The target is a bacterial putative pre-16S rRNA nuclease.

Target sequence: MKYLSIDYGAKRVGLAVSDPLGAMAFPLGTIHRTTRDALFAELLRIITKENIEAVVVGLPLSHDTGPNQVQGEQEQLIVRQVKNFAASLGRRIDLPIHLVDEYLTTQEAVARLRESGVSGKRISQVKDAHAAVCILESFLASQKP

Starting binder, a 74-residue minibinder: HRRLTAAERAENAELRAEFARLRERYRELMYRALRESGDLPDSPEFRALEEEIRRFIRRAEEIVRRRRERRAAQ

This is the structural model for those sequences.
């Protein structure tokens, strides 16, 4: 099954795709957000062009502590926005949409970067650039026996 | 429910092995570029690998499509 992963952000949307066997995740780049309609139009074009059969959307869940009221409210707002995006996409396509926890994919990405010798300062920059790939790699790993 | 034949399973194993080699080459080039420059790769070598990966994805899609067509003809 060929997957598209989506890292839904406020300014940009990160994308990655799998092969049809789910063996590899490969980055497709980003969509710079302008309007809601323009975003969905580009996503539908990509889904058709890449022969996508299912979608994976990252949820920015926090595993830190009980939230203070301000931080907790902002995190709930962001998660709600991602869920609303996924629901809106689901109304536009006839494909399965999976929601996955981004926290674990971020930790896996950090570990791989440290093994490769990337400095602590650069790890933050690198994980942001590859979030959609990390989301999809973690999802594909969870689908294997 | 349809099961893969022994020949189809062997073909999948070959495809998975090649994707694993491509994934490791991709990670190597990407992480090297990030270590050295702090930016994602933008070199002819990296663009050639991306094209190779996309060609191999299209080949795998064709194989899966042909399996689907054979099942529909039965």
């Amino acid at each position: 099954m060929k997957y598209l992963s989506i890292d839904y952000g406020a300014k940009r949307v990160g994308l990655a795709v799998s092969d049809p066997l789910g063996a590899m995740a490969f980055p497709l780049g980003t969509i710079h957000r302008t309007t809601r309609d323009a975003l969905f139009a580009e996503l539908l074009r990509i889904i058709t062009k890449e022969n996508i059969e299912a979608v994976v959307v990252g949820l920015p869940l926090s595993h830190d502590t009980g939230p203070n009221q301000v931080q907790g409210e902002q995190e709930q707002l962001i998660v709600r926005q991602v869920k609303n995006f996924a629901a809106s996409l689901g109304r536009r396509i006839d494909l399965p949409i999976h929601l996955v926890d981004e926290y674990l994919t971020t930790q896996e990405a950090v570990a791989r970067l440290r093994e490769s010798g990337v400095s602590g300062k650069r790890i933050s920059q690198v994980k942001d650039a590859h979030a959609a790939v990390c989301i999809l790699e973690s999802f594909l790993a969870s689908q294997k026996p | 429910h349809r099961r893969l034949t022994a020949a189809e399973r062997a073909e999948n194993a070959e495809l998975r092995a090649e994707f694993a080699r491509l994934r490791e080459r991709y990670r190597e080039l990407m992480y090297r570029a990030l270590r050295e420059s702090g930016d994602l790769p933008d070199s002819p070598e990296f663009r050639a690998l991306e094209e190779e990966i996309r060609r191999f994805i299209r080949r795998a899609e064709e194989i899966v499509r042909r399996r689907r067509e054979r099942r529909a003809a039965q």

All structures and outcomes here come from computation, and none has been measured by experiment.

The first design replaces R with Q at position 67, in the binder's second helix, where the arginine has no steady contact with the target. Applied to the starting binder, this is predicted to favor binding, and the design becomes the reference. Q67 makes no lasting contact either, although binder V64 now packs against target L21. Any benefit is probably indirect, perhaps through how this end of the helix settles.

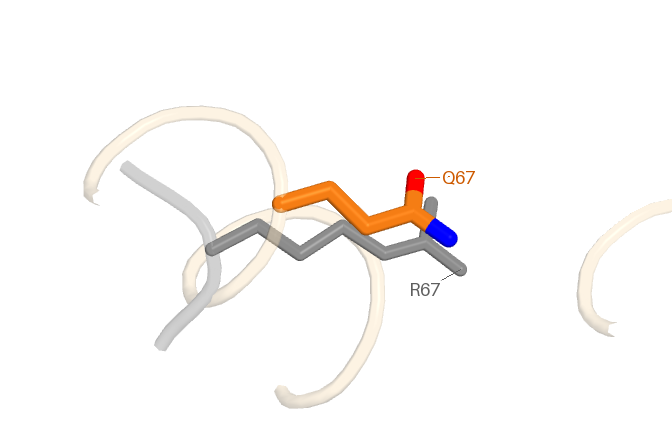
R to Q at position 67, with no target residue near enough to draw; close-ups show the old side chain in gray, the new one in orange and target residues in blue. Dashes in these pictures mark polar contacts in a single prediction; only those that persist from model to model count as bonds in the text.

The next design pairs R to L at position 23 with Y to S at position 31, both in the first helix. R23 hydrogen-bonds to the backbone of target A23 and lies against M24, while Y31 rests on target R112 and L113. The predicted call is much reduced binding. L23 reaches target M24 and F26 but cannot supply the hydrogen bond, and the small S31 only grazes target S116. Either loss could account for the result.

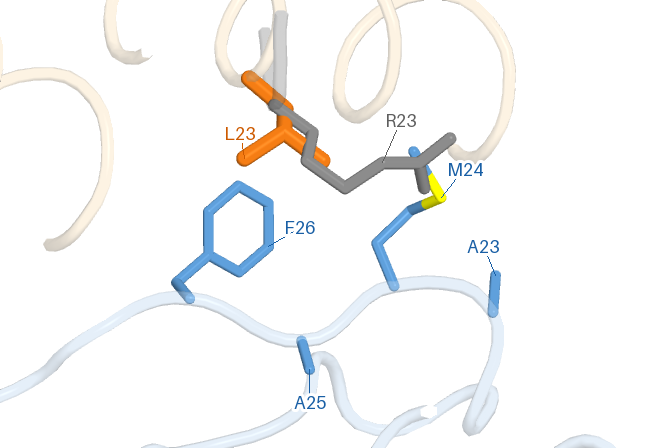
R to L at position 23, with target A23, M24, A25 and F26.

At position 57 in the second helix, I, which leans on target D19, changes to F. In the modelled complex this variant binds more favorably than the reference and takes its place. F57 keeps the contact with D19 and adds target S18, M24 and F26. The broad ring seems to fill space that isoleucine leaves open, bringing nonpolar surface up to the methionine and the target's own aromatic ring.

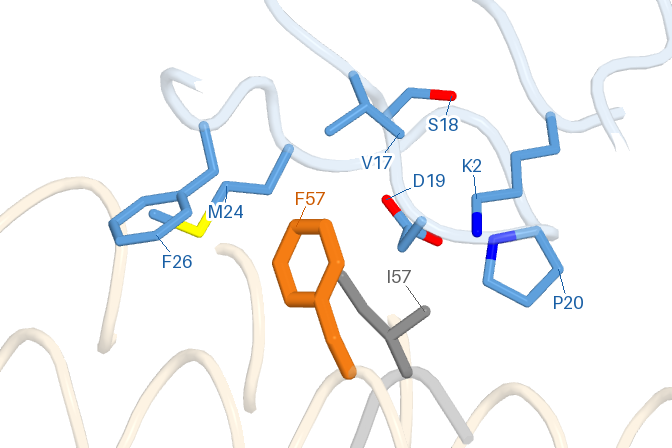
I to F at position 57, among target K2, V17, S18, D19, P20, M24 and F26.

Farther along that helix, V64 sits against target P20 and L21. For predicted binding, V to L at position 64 is very harmful. Leucine touches the same residues, so the contacts alone do not explain the drop. The fit against this target loop may depend on valine's compact shape as well as its nonpolar character.

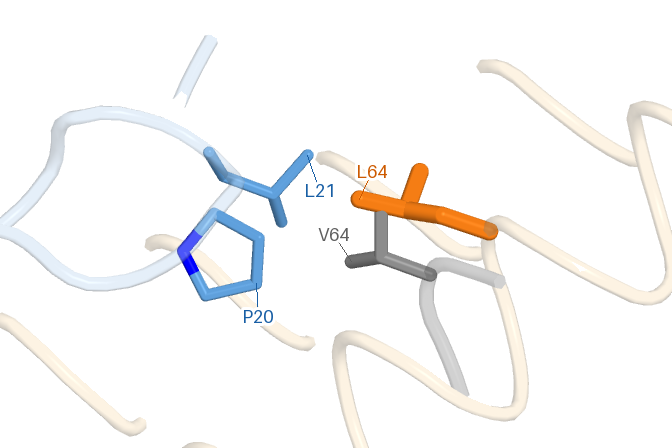
V to L at position 64, beside target P20 and L21.

Binder L15 meets target L21 from the first helix. Applied to the reference, L to Y at position 15 is expected to disfavor binding strongly. Y15 keeps L21 and both packs and hydrogen-bonds with target D19, while binder A60 and I63 also come to touch L21. However, binder R16 loses target L21, R54 loses target F26 and F57 loses target M24. The larger polar ring apparently rearranges the surrounding packing at a cost that the new hydrogen bond does not repay.

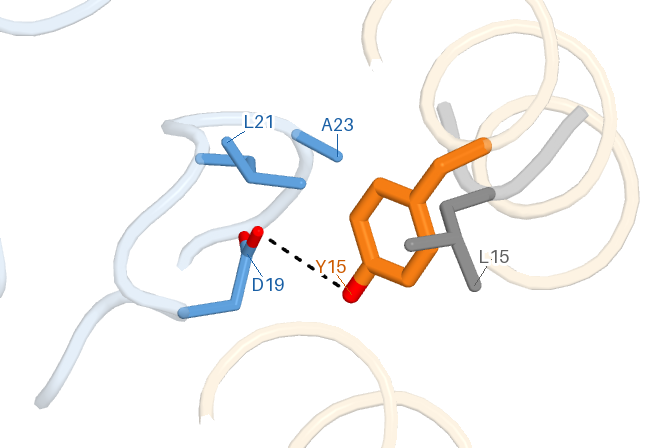
L to Y at position 15, with target D19, L21 and A23.

Another design combines L to F at position 22 with L to F at position 40. L22, in the first helix, just brushes target M24, and L40, in the loop between the helices, lies on target A129 and H130. The prediction is reduced binding. F22 packs more fully on M24 and F40 keeps the same partners, but binder F57 loses its contact with M24. The new ring at 22 may compete for that methionine, though the effects of the two replacements cannot be separated.

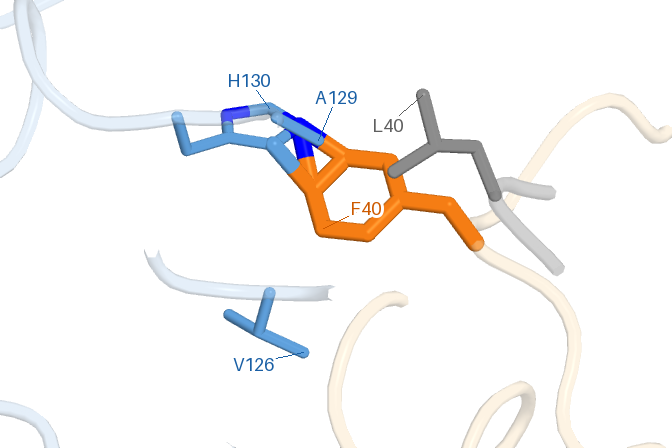
L to F at position 40, near target V126, A129 and H130.

Early in the first helix, N12 packs against target L21. With N to S at position 12, the modelled variant binds far less favorably than the reference. Serine hardly reaches L21, and binder F57 again loses target M24. Although asparagine is polar, its length seems useful for covering the edge of the target leucine.

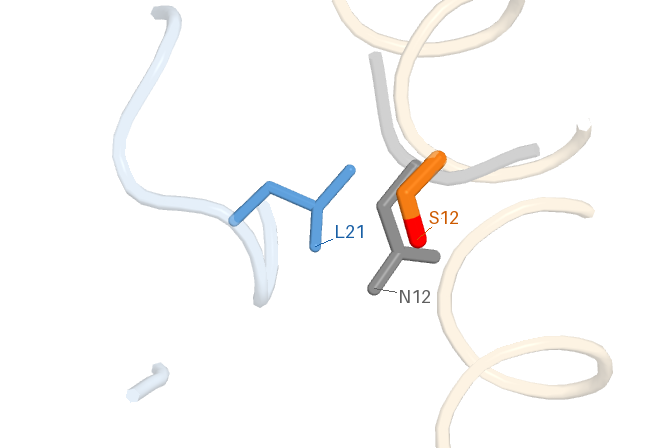
N to S at position 12, beside target L21.

The following design makes V to Y at position 64, where valine contacts target P20 and L21. The computed effect on binding is very harmful. Y64 stays on P20 and hydrogen-bonds to the backbone of target M1, but it gives up L21, and binder L40 loses target H130. Tyrosine is probably too long to sit where valine does, and the polar contact at its tip does not compensate.

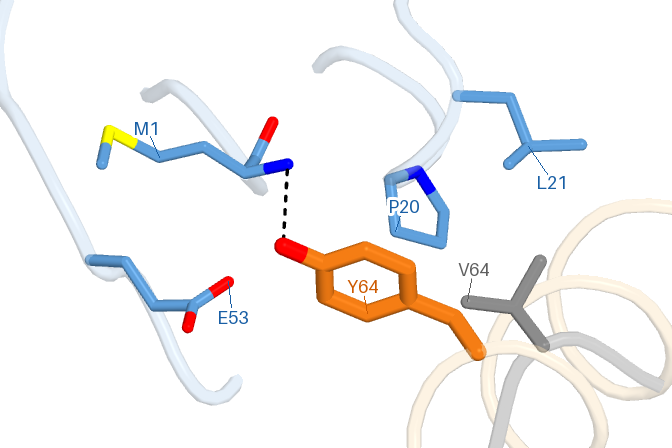
V to Y at position 64, with target M1, P20, L21 and E53.

L to E at position 15 puts a charge in place of the leucine that rests on target L21. This is predicted to disfavor binding. E15 still touches L21, and binder R16 and R35 pick up target A23 and G117, respectively. Meanwhile binder L40 leaves target A129 and H130, and R54 leaves target F26. A carboxylate is a poor partner for leucine, and together with the tyrosine result this suggests that the position prefers a medium-sized nonpolar side chain.

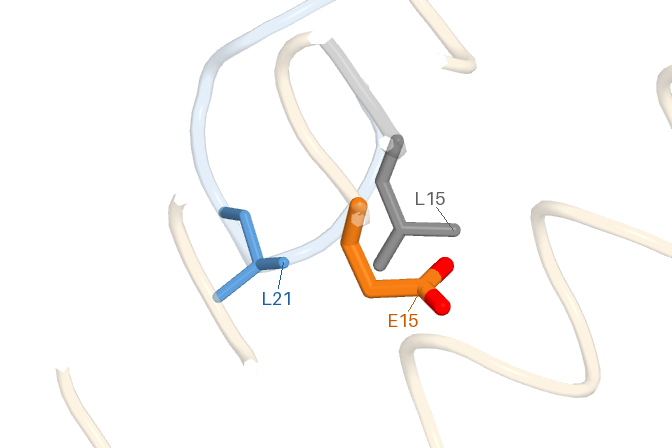
L to E at position 15, beside target L21.

In the second helix, R54 lies against target F26. For R to D at position 54, the predicted call is sharply reduced binding. No reliable bound arrangement emerges, so new contacts cannot be assigned. Aspartate lacks the long chain that can lie along a ring, and it may also repel target E50, which forms a salt bridge with R54 in the starting complex.

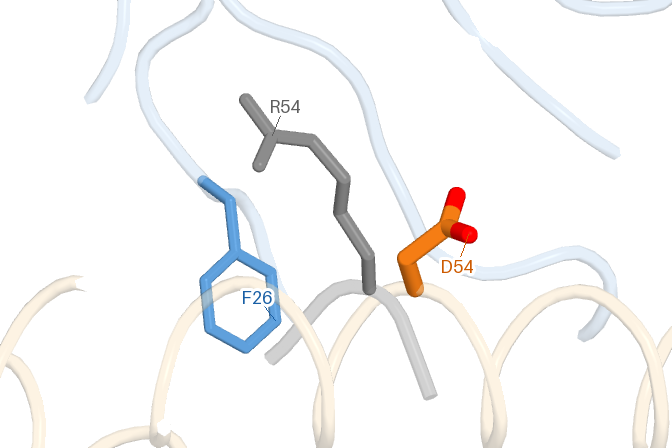
R to D at position 54, near target F26.

F19, in the binder's first helix, packs on target D19, A23 and M24. With F to H at position 19, the variant is modelled to bind much less favorably than the reference. Its placement on the target is too uncertain to read contacts from. Histidine keeps a ring but is smaller and more polar, which probably suits this central, largely nonpolar spot poorly.

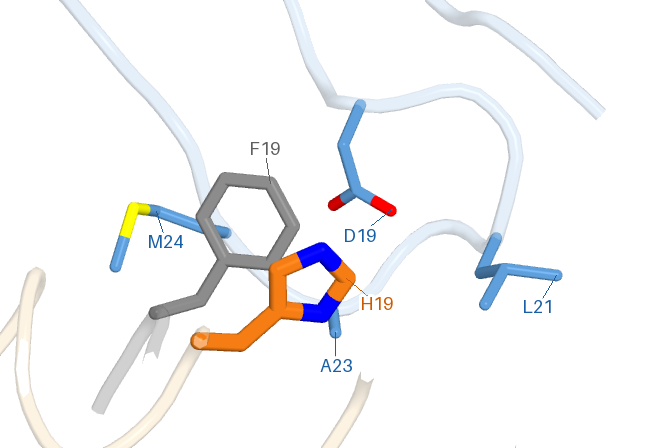
F to H at position 19, with target D19, L21, A23 and M24.

The next design changes the first helix with L to I at position 22 and L to V at position 34. L22 has only a glancing contact with target M24, while L34 packs on target Q125 and V126. For predicted binding, the pair is very harmful. I22 now rests on M24, and V34 keeps V126 while trading Q125 for target V118 and R122. These contacts offer no clear explanation. Both new residues branch at the beta carbon, which helices tolerate less well than leucine, but neither can be singled out.

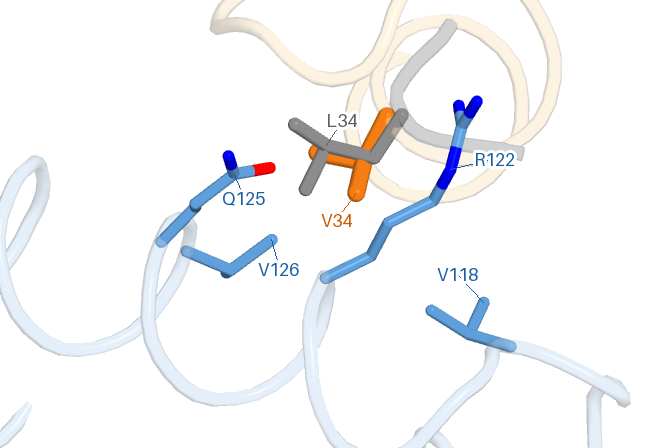
L to V at position 34, among target V118, R122, Q125 and V126.

N to D at position 12 alters the asparagine that lies against target L21. Applied to the reference, it is expected to disfavor binding. D12 has nearly the same shape and keeps the contact, so the likely cost is a negative charge beside a nonpolar side chain. Given the larger drop with serine, both reach and neutrality appear to matter here.

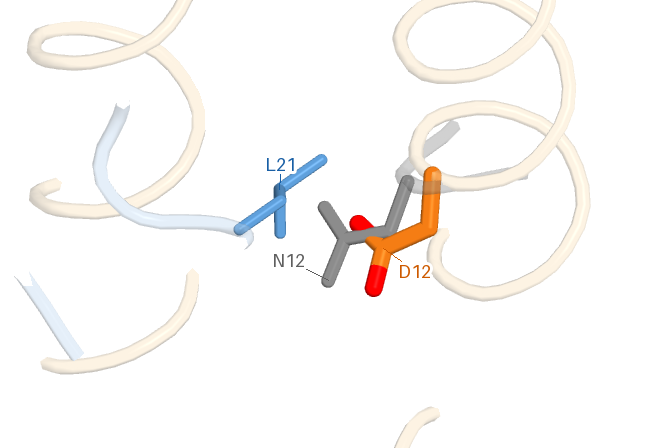
N to D at position 12, beside target L21.

Binder F57 contacts target S18, D19, M24 and F26, and F to Y at position 57 adds a hydroxyl to its ring. The prediction is greatly reduced binding, with no dependable bound structure. The site that favors phenylalanine over isoleucine may have no room for the extra oxygen, or no partner to satisfy it once buried.

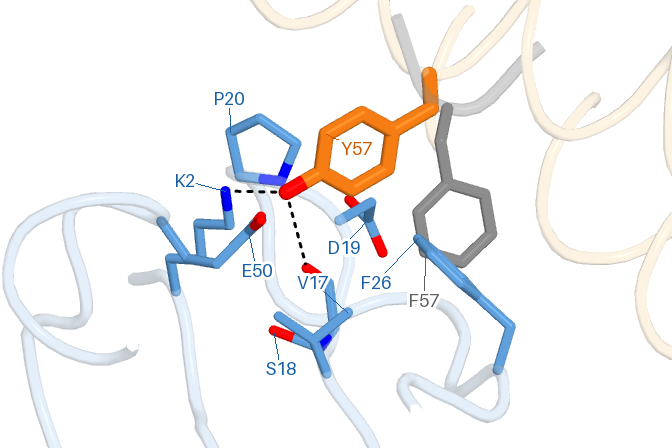
F to Y at position 57, with target K2, V17, S18, D19, P20, F26 and E50.

V to T at position 64 swaps a methyl for a hydroxyl on the side chain facing target P20 and L21. In the modelled complex, the variant binds far less favorably than the reference. T64 keeps both neighbors, but binder R68 loses its salt bridge with target E53, and L40 loses target H130. Threonine matches valine's shape and leucine its nonpolar character, yet neither substitutes for it, so the site seems to need both properties.

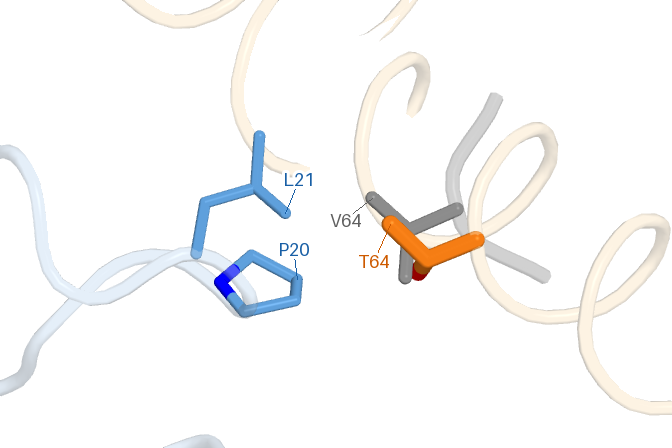
V to T at position 64, beside target P20 and L21.

A further design joins Y to Q at position 26 with L to P at position 40. Binder Y26, in the first helix, packs on target F26, and the loop residue L40 lies on target A129 and H130. The pair is predicted to be beneficial for binding, and this design becomes the reference. Q26 rests on target P27, while P40 has no steady target contact. Binder F19 moves off target A23 to reach P20 and F26, and binder R16 takes up A23. Binder R23 gives up its hydrogen bond to the A23 backbone, and R27 is no longer close to the like charge of target R112. The slimmer glutamine may let the helix reseat, and proline may stiffen the loop, but the credit belongs to the pair.

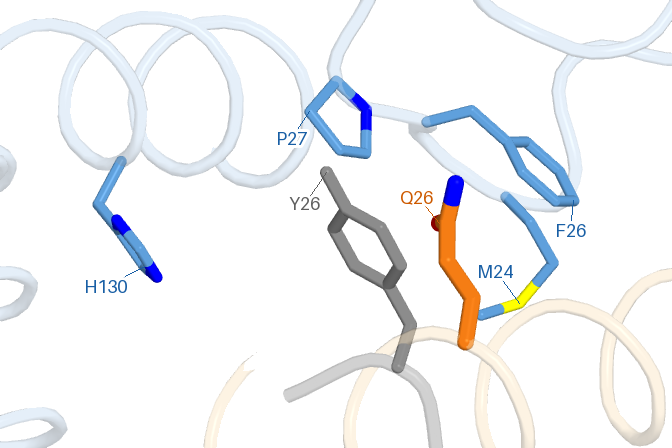
Y to Q at position 26, with target M24, F26, P27 and H130.

On this reference, L15 still packs against target L21, and L to Y at position 15 is tried again. It is predicted to disfavor binding strongly, this time without a trustworthy bound arrangement. The same result in two backgrounds supports the inference that tyrosine is too bulky or too polar for this place.

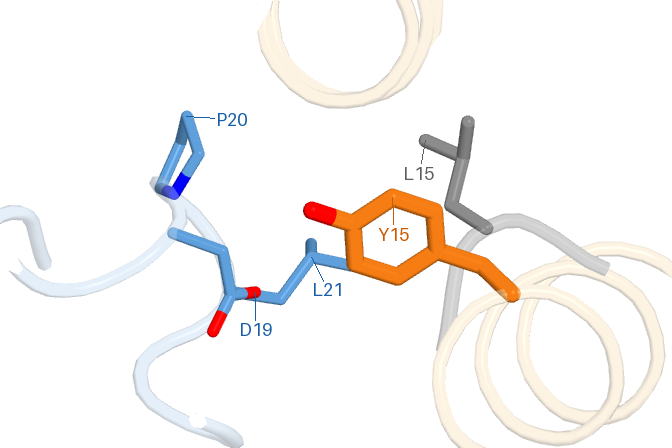
L to Y at position 15, near target D19, P20 and L21.

F56, in the binder's second helix, has no lasting contact with the target. For F to K at position 56, the predicted call is much reduced binding. K56 makes no steady contact either, but the binder shifts on the target. Binder F19 loses target P20 and F26, and R23 loses a hydrogen bond to the backbone of target A25. Binder M30 gains target H130, and R27 forms a salt bridge with target E137 while returning close to R112. F56 may support the packing between the binder's helices, and so help position the residues that do touch the target.

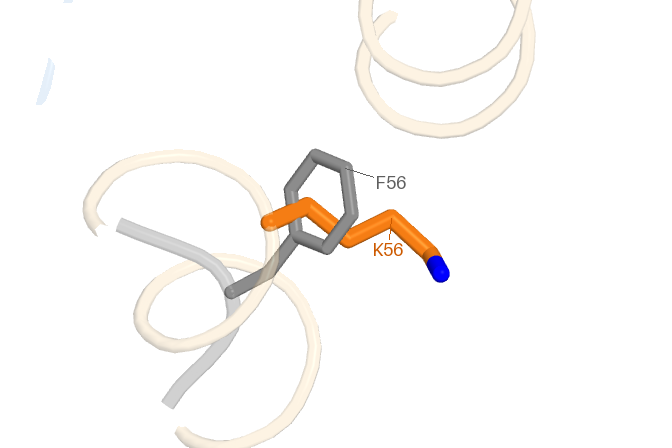
F to K at position 56, with the old binder overlaid on the new pose and no target residue near enough to draw.

The best design overall carries R to Q at position 67, I to F at position 57, Y to Q at position 26 and L to P at position 40. It is predicted to bind far better than the starting binder, and its interface is modelled with confidence.

Final binder: HRRLTAAERAENAELRAEFARLRERQRELMYRALRESGDPPDSPEFRALEEEIRRFFRRAEEIVRRQRERRAAQ

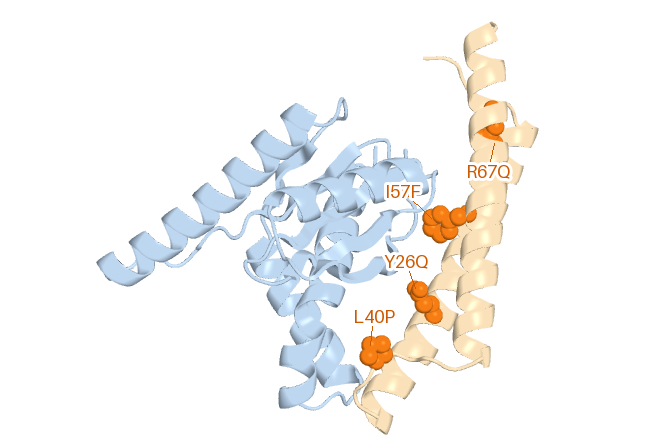
The whole final complex, with the target in pale blue, the binder in pale orange and the side chains that differ from the start as orange spheres.

The predictions favor a binder that closely covers the target stretch from V17 to P27. Phenylalanines at binder positions 19 and 57 carry the center, with F19 on target D19, P20, M24 and F26, and F57 on target K2, V17, S18, D19 and F26. Around target L21, the preferred set is a neutral asparagine at 12, leucine at 15 and a compact, nonpolar valine at 64. Arginine is favored over aspartate at 54, and phenylalanine over lysine at 56, although neither has a steady target contact in the final model.

Toward the target's helices, binder Y31 covers L113, S116 and H130, and binder L34 meets V126. Binder R23 and R35 hydrogen-bond to the backbone of target A25 and S116, while E61 and R68 form salt bridges with target K2 and E53. These are reasonable to keep, though none is tested alone, and Q26 and P40 are best carried together.

The predictions argue against more polar rings at 19 or 57, negative charge at 12, 15 or 54, a shorter side chain at 12, and extra bulk or a hydroxyl at 15 or 64. On this surface they favor a close nonpolar fit over a hydrogen bond gained by disturbing that fit.